Scientist: An arginine on a loop of our target, a CoA-binding domain-containing protein from Bacteroidota, faces the nanobody's CDR3.

The target sequence is: MKKTLVLGASENPTRVSYDAVRRLRAKGHEVLAVGLREANIFGVDIQKGQPQIEAVDTITLYLNPERQKEYYDYILGLQPKRIIFNPGTENFELLRMAKEKGIETEIACTLVMLSVGHY

The starting nanobody is: QVQLVESGGGMVQPGGSLRLSCAASGFTFNYYAMSWVRRAPGKGPEWVSYINHDGDLTIYADSVKGRFTISRDNAKNTLYLQMNSLKPEDTALYYCARDSHGDYGVFDYWGQGTQVTVSS

Computed backbone of the complex, before any changes:
């Protein structure tokens, strides 16, 4: 089980991050969510801003690279074991900074990783 | 190069049926959620239906619920829209669209569209 922050979470069921929260919860992971609008989906509160979170294993990104810039210090300060860059979120600037701090980085699709058991 | 090619449009009478296909190439199809979007004459784009990467979540606009069925075949890299009980107001150019995971509500690639015309 991996404590996971979904960054870029949404209550809109047509967004891939909605499905990410759904599938992570269905697989039994502890899920925290940060996005633009407060909501509750699948028993997970979507929080705005940059809430303090402890002991995050994985941050899975659902923000494009431009939107990631305001979160650099937040993401790195959480010191996750891993950051996953989903399709359309690839950001080699952040990836380099994460690697310099010893954070594992993956360019992958979280939903596919969950489906095939490689999460 | 990402390509999305729609087909299966045509002219039908009210109450008729059509099945649209969208052939995808140039990317890993099963990584992406997909949508059908339509544009009626003189109107802006209207979202029609959504399907997630493996097909276990489908969502429909209220105007098409119960009449349209979205599906996908990841082995064939193909998206489908089965349209039943067609009405004149379904007349539009229909596009398949690929979801960008990192942009709220933005599709990053579209096909050329296939025309559906429903008239008596």
């Amino acid at each position: 089980m991996k404590k996971t922050l979904v960054l870029g979470a949404s209550e809109n069921p047509t967004r891939v991050s909605y499905d990410a929260v759904r599938r992570l919860r269905a697989k039994g992971h502890e899920v925290l969510a940060v996005g633009l609008r407060e909501a509750n989906i699948f028993g997970v509160d979507i929080q705005k801003g940059q809430p303090q979170i402890e002991a995050v294993d994985t941050i899975t990104l659902y923000l494009n690279p431009e939107r990631q810039k305001e979160y650099y210090d937040y993401i790195l300060g959480l010191q996750p074991k891993r950051i996953i860059f989903n399709p359309g979120t690839e950001n080699f600037e952040l990836l380099r900074m994460a690697k310099e701090k010893g954070i594992e980085t993956e360019i992958a699709c979280t939903l596919v990783m969950l489906s095939v058991g490689h999460y | 190069q990402v390509q999305l090619v729609e087909s299966g449009g045509g002219m039908v009478q009210p109450g008729g049926s059509l099945r649209l296909s969208c052939a995808a190439s140039g990317f890993t199809f099963n990584y992406y959620a997909m949508s059908w979007v339509r544009r009626a004459p003189g109107k802006g784009p209207e979202w029609v239906s959504y399907i997630n990467h493996d097909g276990d979540l489908t969502i429909y606009a209220d105007s098409v619920k119960g009449r349209f069925t979205i599906s996908r075949d990841n082995a064939k890299n193909t998206l489908y829209l089965q349209m039943n009980s067609l009405k004149p107001e379904d007349t539009a150019l229909y596009y398949c669209a690929r979801d960008s995971h990192g942009d709220y509500g933005v599709f990053d690639y579209w096909g050329q569209g296939t025309q559906v015309t429903v008239s008596s």

Numbering sequentially along each chain, how do they meet?

Colleague: These structures and binding outcomes are all computed, and none has been measured. That arginine, Arg15, forms a salt bridge with binder Asp99. In CDR2, Asp54 and Asp56 pair with target Arg23, and Asp56 also with Arg22. In CDR1, Tyr31 lies against target Pro87, Cys109 and Val112.

Scientist: In the first trial, does Y32Q/Y104M tighten or loosen the modelled complex?

Colleague: It loosens it greatly. Binder Tyr32 had rested on target Pro87, and CDR3's Tyr104 on target Gly8, Leu36 and Leu63. The variant cannot be placed reliably, so its contacts are unknown and neither swap can be singled out.

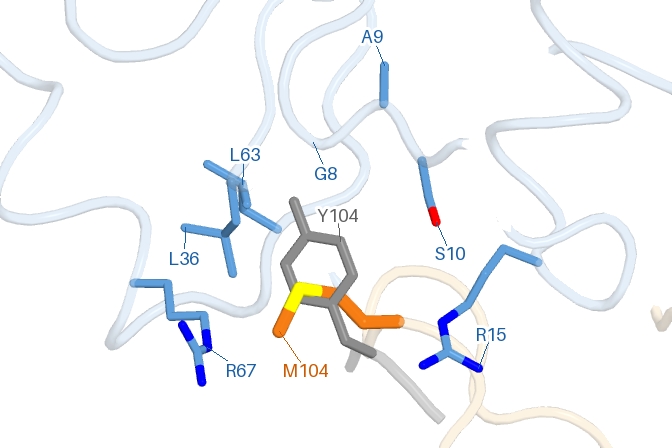
Y104M is shown with the old side chain gray, the new one orange, and target residues including Gly8, Leu36 and Leu63 blue. Dashes in these pictures mark polar contacts in a single prediction; the text goes by what most predictions agree on, which may be fewer bonds.

Scientist: Is Y104D an improvement over the starting design?

Colleague: Yes, a predicted improvement, and it becomes the running best. Aspartate trades the ring's packing for a hydrogen bond to target Asn64, while binder Asp103 gains one to that residue's backbone. A small polar group seems to suit this loop.

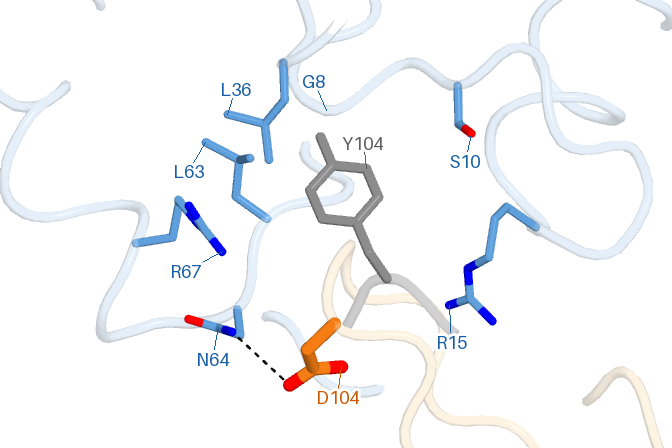
Y104D is shown with target Gly8, Leu36, Leu63 and Asn64.

Scientist: Does binding rise after D103E/V106L?

Colleague: No, predicted binding falls. In CDR3, Asp103 has a salt bridge to target Arg67 and a backbone hydrogen bond with Tyr62. The longer glutamate loses both, bonding with target Arg15 and Asn64, while binder Leu106 only grazes Arg15. Length may matter as well as charge, though either swap could be responsible.

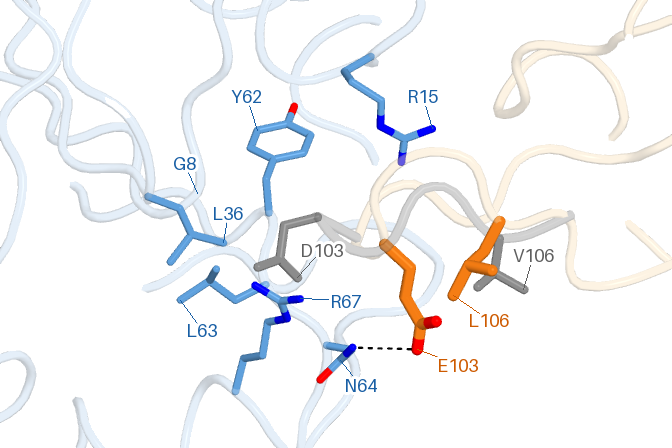
D103E/V106L is shown with target Arg15, Tyr62, Asn64 and Arg67.

Scientist: Is Y31N expected to enhance or reduce affinity?

Colleague: It is expected to reduce it. The binder's tyrosine covers target Cys109 and Val112, which asparagine scarcely reaches. A short polar side chain probably serves that nonpolar patch poorly in this design.

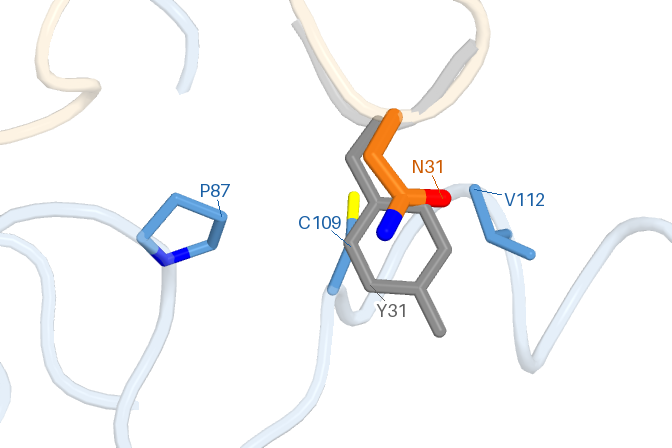
Y31N is shown with target Pro87, Cys109 and Val112.

Scientist: Does Y31W/G102T make the complex tighter or looser?

Colleague: Much tighter in the model, so both swaps join Y104D in the running best. The broader tryptophan adds target Ala108 to the Cys109 and Val112 contacts. In CDR3, Thr102 settles against target Asn64 and Gly88, replacing glycine's backbone hydrogen bond to Arg15. Binder Asp103 gains target Gly8 but loses Leu63 and its Asn64 bond. Fuller packing may explain the gain, but this trial cannot divide the credit.

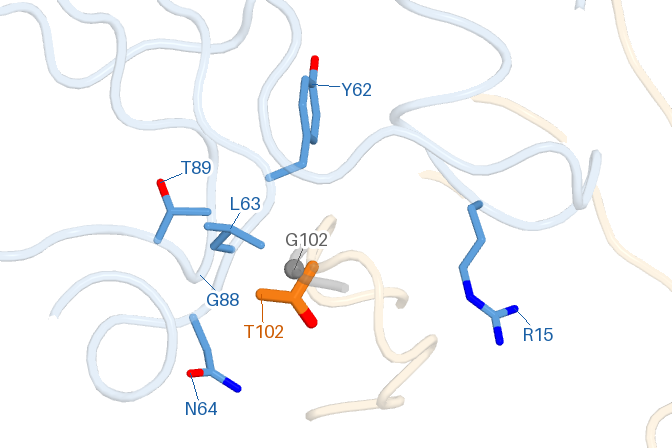
G102T is shown with target Arg15, Asn64 and Gly88.

Scientist: Does D99H/G105K improve on that running best?

Colleague: No, it is predicted to be on par, and is not kept. In CDR3, His99 hydrogen-bonds to the backbone of target Thr14, and Lys105 makes a backbone hydrogen bond with target Arg15, where there were only glancing contacts. Binder Trp47 and Ile59 lose Thr14, however, perhaps cancelling the gains.

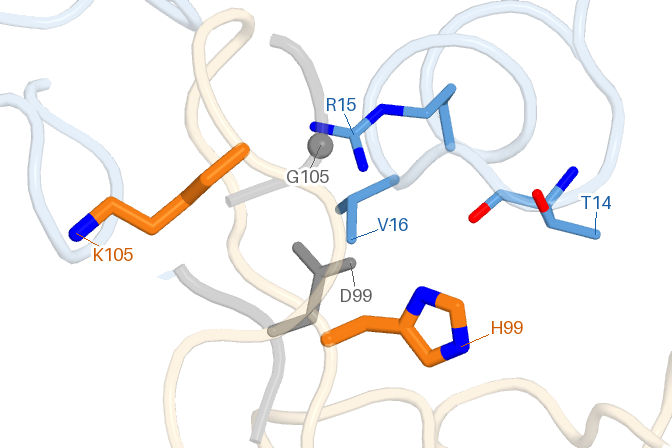
D99H/G105K is shown with target Thr14, Arg15 and Val16.

Scientist: Does binding go up with L57Y/V106L?

Colleague: No, computed binding drops. CDR2's Leu57 only skims target Pro13, Tyr18, Asp19 and Arg22. Tyrosine hydrogen-bonds to the Pro13 backbone and presses against the others, while binder Tyr50 loses target Thr14. Neither side chain at binder position 106 makes lasting contact. The contacts don't readily explain the drop.

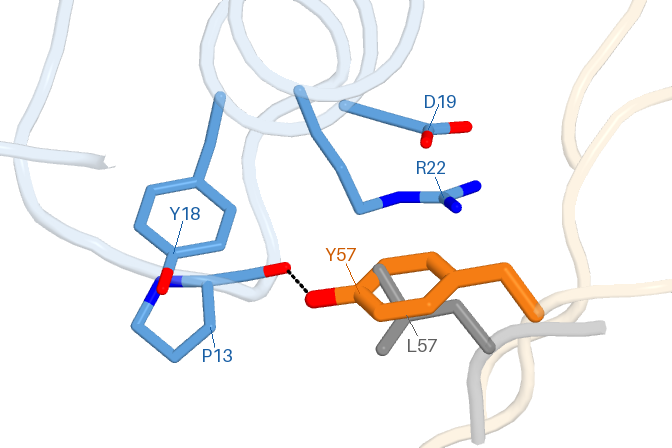
L57Y is shown with target Pro13, Tyr18, Asp19 and Arg22.

Scientist: Should H101M be affinity-enhancing or affinity-reducing?

Colleague: Reducing, by prediction. CDR3's His101 nestles among target Val16, Tyr62 and Pro87, and methionine keeps all but Tyr62. A flat ring may fit that space better than a flexible chain.

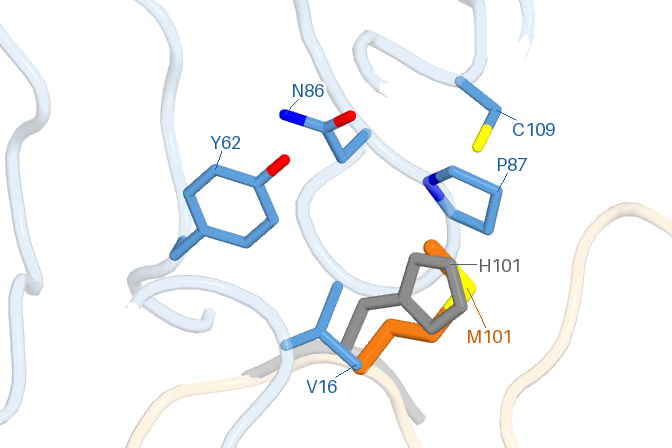
H101M is shown with target Val16, Tyr62 and Pro87.

Scientist: Does W31Y/L57R tighten or loosen the complex?

Colleague: It loosens the modelled complex sharply. Binder Tyr31 gives up target Ala108. Arg57 reaches further than leucine and forms a salt bridge with target Asp19, but also approaches target Arg22. Repulsion between those positive charges and the lost packing could both contribute.

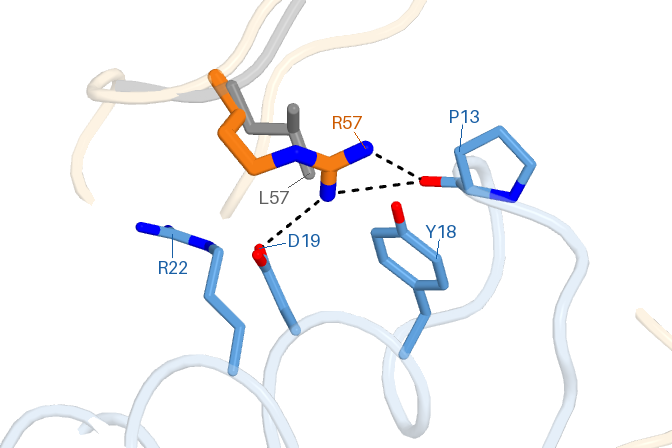
L57R is shown with target Pro13, Tyr18, Asp19 and Arg22.

Scientist: Is L57Y/G105K an improvement over the running best?

Colleague: No, it is a large predicted step backward. Tyr57 again engages target Pro13 and the nearby helix, and Lys105 makes its backbone bond with target Arg15. Meanwhile, binder His101 loses target Tyr62 and binder Asp103 loses target Gly8, suggesting that CDR3 sits less well.

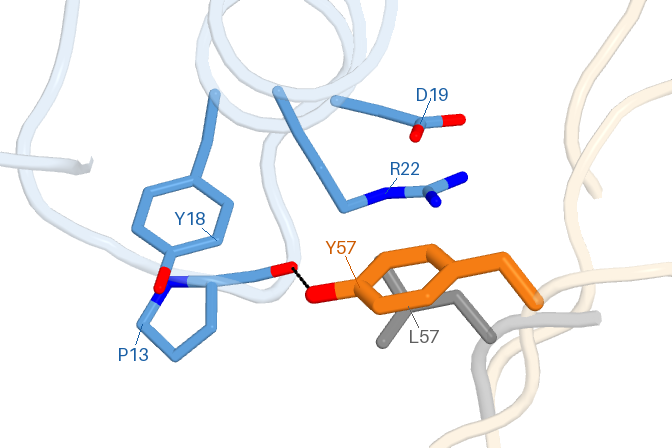
L57Y is shown beside target Pro13, Tyr18, Asp19 and Arg22.

Scientist: Does binding rise after W31N?

Colleague: No, predicted binding stays about flat, and Trp31 is retained. Asparagine keeps target Val112 but loses Ala108 and Cys109, and binder His101 loses target Tyr62, so those contacts appear dispensable here. Asparagine cost something earlier; perhaps Thr102 now makes the binder less dependent on position 31.

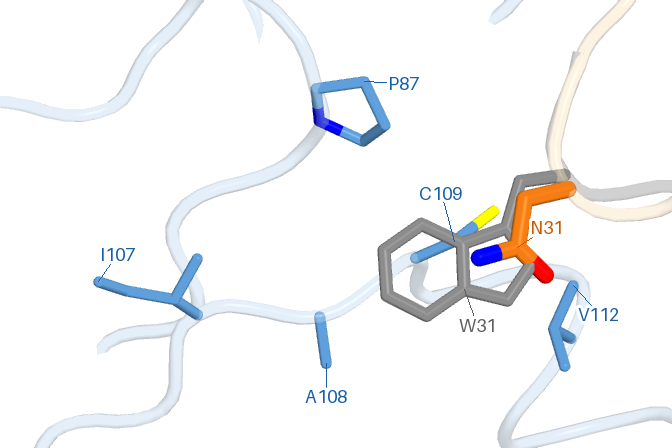
W31N is shown with target Ala108, Cys109 and Val112.

Scientist: Is L57Y alone expected to enhance or reduce affinity?

Colleague: It is expected to reduce it. Tyrosine again replaces leucine's light touch with a bond to target Pro13 and packing against Tyr18, Asp19 and Arg22. Covering charged residues may cost them favorable contact with water, but that is conjecture.

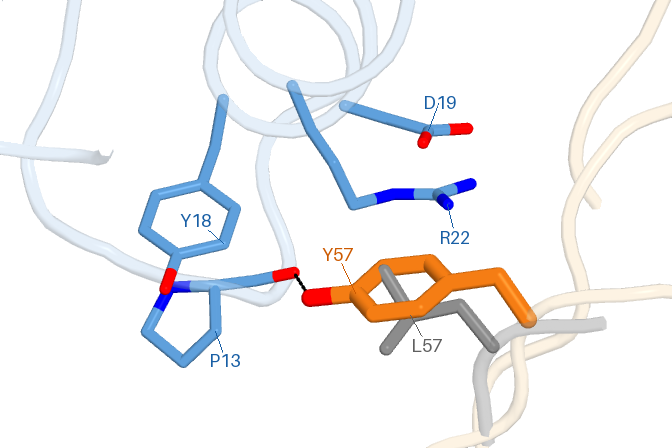
L57Y is shown near target Pro13, Tyr18, Asp19 and Arg22.

Scientist: In the model, does A33N tighten or loosen the complex?

Colleague: It loosens the modelled complex greatly. CDR1's Ala33 just brushes target Val16, and asparagine adds only faint contact with Thr14. Binder Trp31 loses target Ala108, binder Trp47 loses Thr14, and binder Asn52 loses its hydrogen bond to Asp19. The extra bulk may displace neighboring parts of the binder.

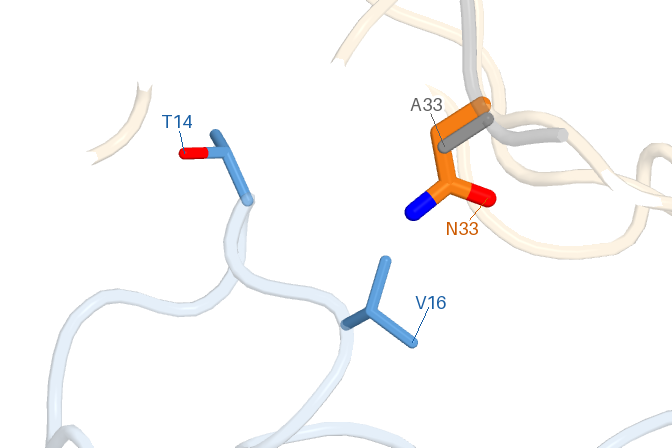
A33N is shown with target Thr14 and Val16.

Scientist: Is G105K by itself an improvement?

Colleague: No, it is a predicted step backward. Lys105 gains a backbone bond with target Arg15, but binder Asp103 loses its own, along with target Gly8, and binder His101 loses target Tyr62. Glycine's flexibility may help seat this loop, although lysine was tolerated alongside D99H.

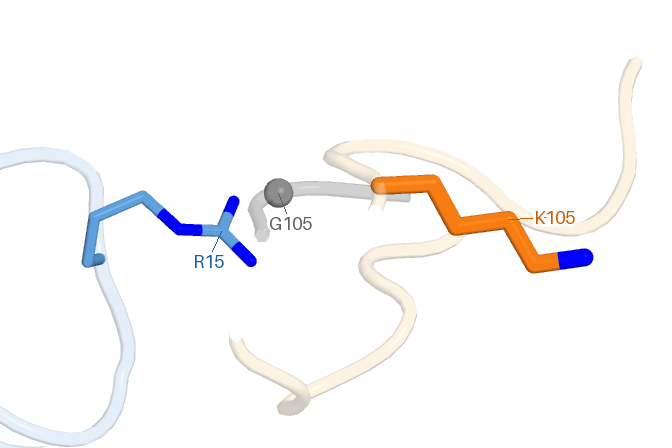
G105K is shown with target Arg15.

Scientist: Does binding increase with W31N/V106L?

Colleague: No, computed binding falls. The lost contacts match those of W31N alone, and binder Leu106, like valine, has no stable hold on the target. Since W31N alone was about neutral, V106L is the likely cause, possibly through loop shape.

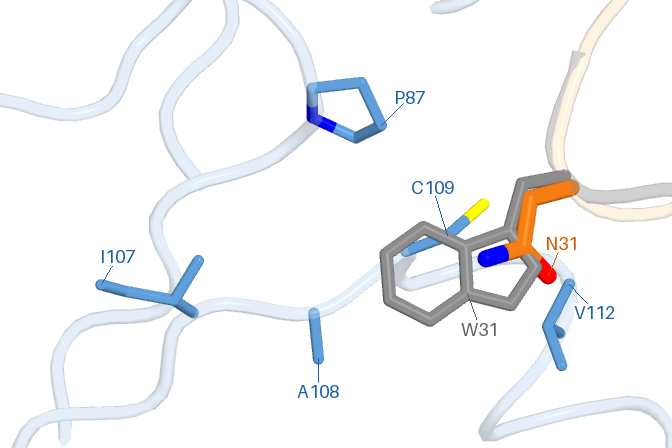
W31N is shown beside target Ala108, Cys109 and Val112.

Scientist: Would Y32I/D99Y enhance or reduce affinity?

Colleague: It is expected to reduce it. Binder Ile32 still meets target Pro87, while Tyr99 keeps aspartate's faint contact with target Thr14 but not Val16. CDR3 even gains contacts elsewhere, so the loss is unexplained.

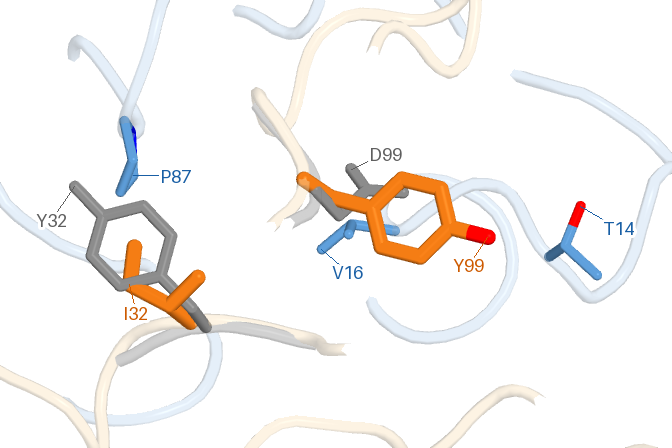
Y32I/D99Y is shown with target Thr14, Val16 and Pro87.

Scientist: Which design comes out best overall?

Colleague: Y31W/G102T/Y104D, which has a confidently modelled interface and is predicted to bind far better than the start.

Its sequence is: QVQLVESGGGMVQPGGSLRLSCAASGFTFNWYAMSWVRRAPGKGPEWVSYINHDGDLTIYADSVKGRFTISRDNAKNTLYLQMNSLKPEDTALYYCARDSHTDDGVFDYWGQGTQVTVSS

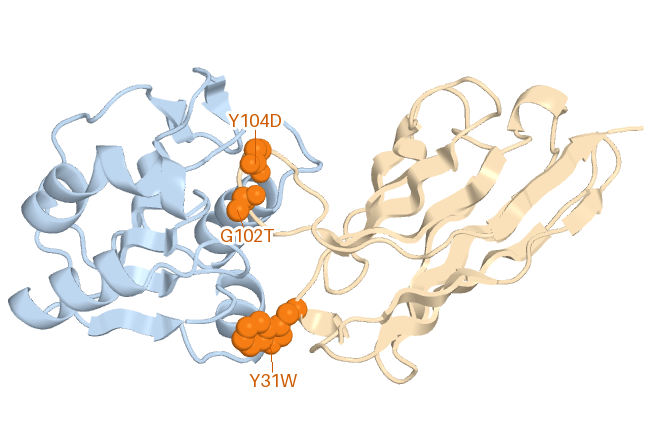
The final complex is shown with the target pale blue, the binder pale orange, and the Y31W/G102T/Y104D side chains as orange spheres.

Scientist: So what does this target want from a binder?

Colleague: The predictions favor a CDR3 with a histidine ring at 101, threonine at 102 against target Asn64 and Gly88, and short acidic side chains at 103 and 104 for target Arg67 and Asn64. Binder Trp31 covers the nonpolar patch around target Val112, though asparagine does about as well once Thr102 is present. Binder Asp54 and Asp56 complement the target's helical arginines, and Trp47, Tyr50 and Ile59 surround target Thr14, but no swap tests them.

They also favor keeping the binder's small Ala33 and Gly105, its Leu57 and, less certainly, Tyr32 and Val106. They argue against tyrosine at 57, and probably arginine: on this target, added contacts often accompany weaker predicted binding.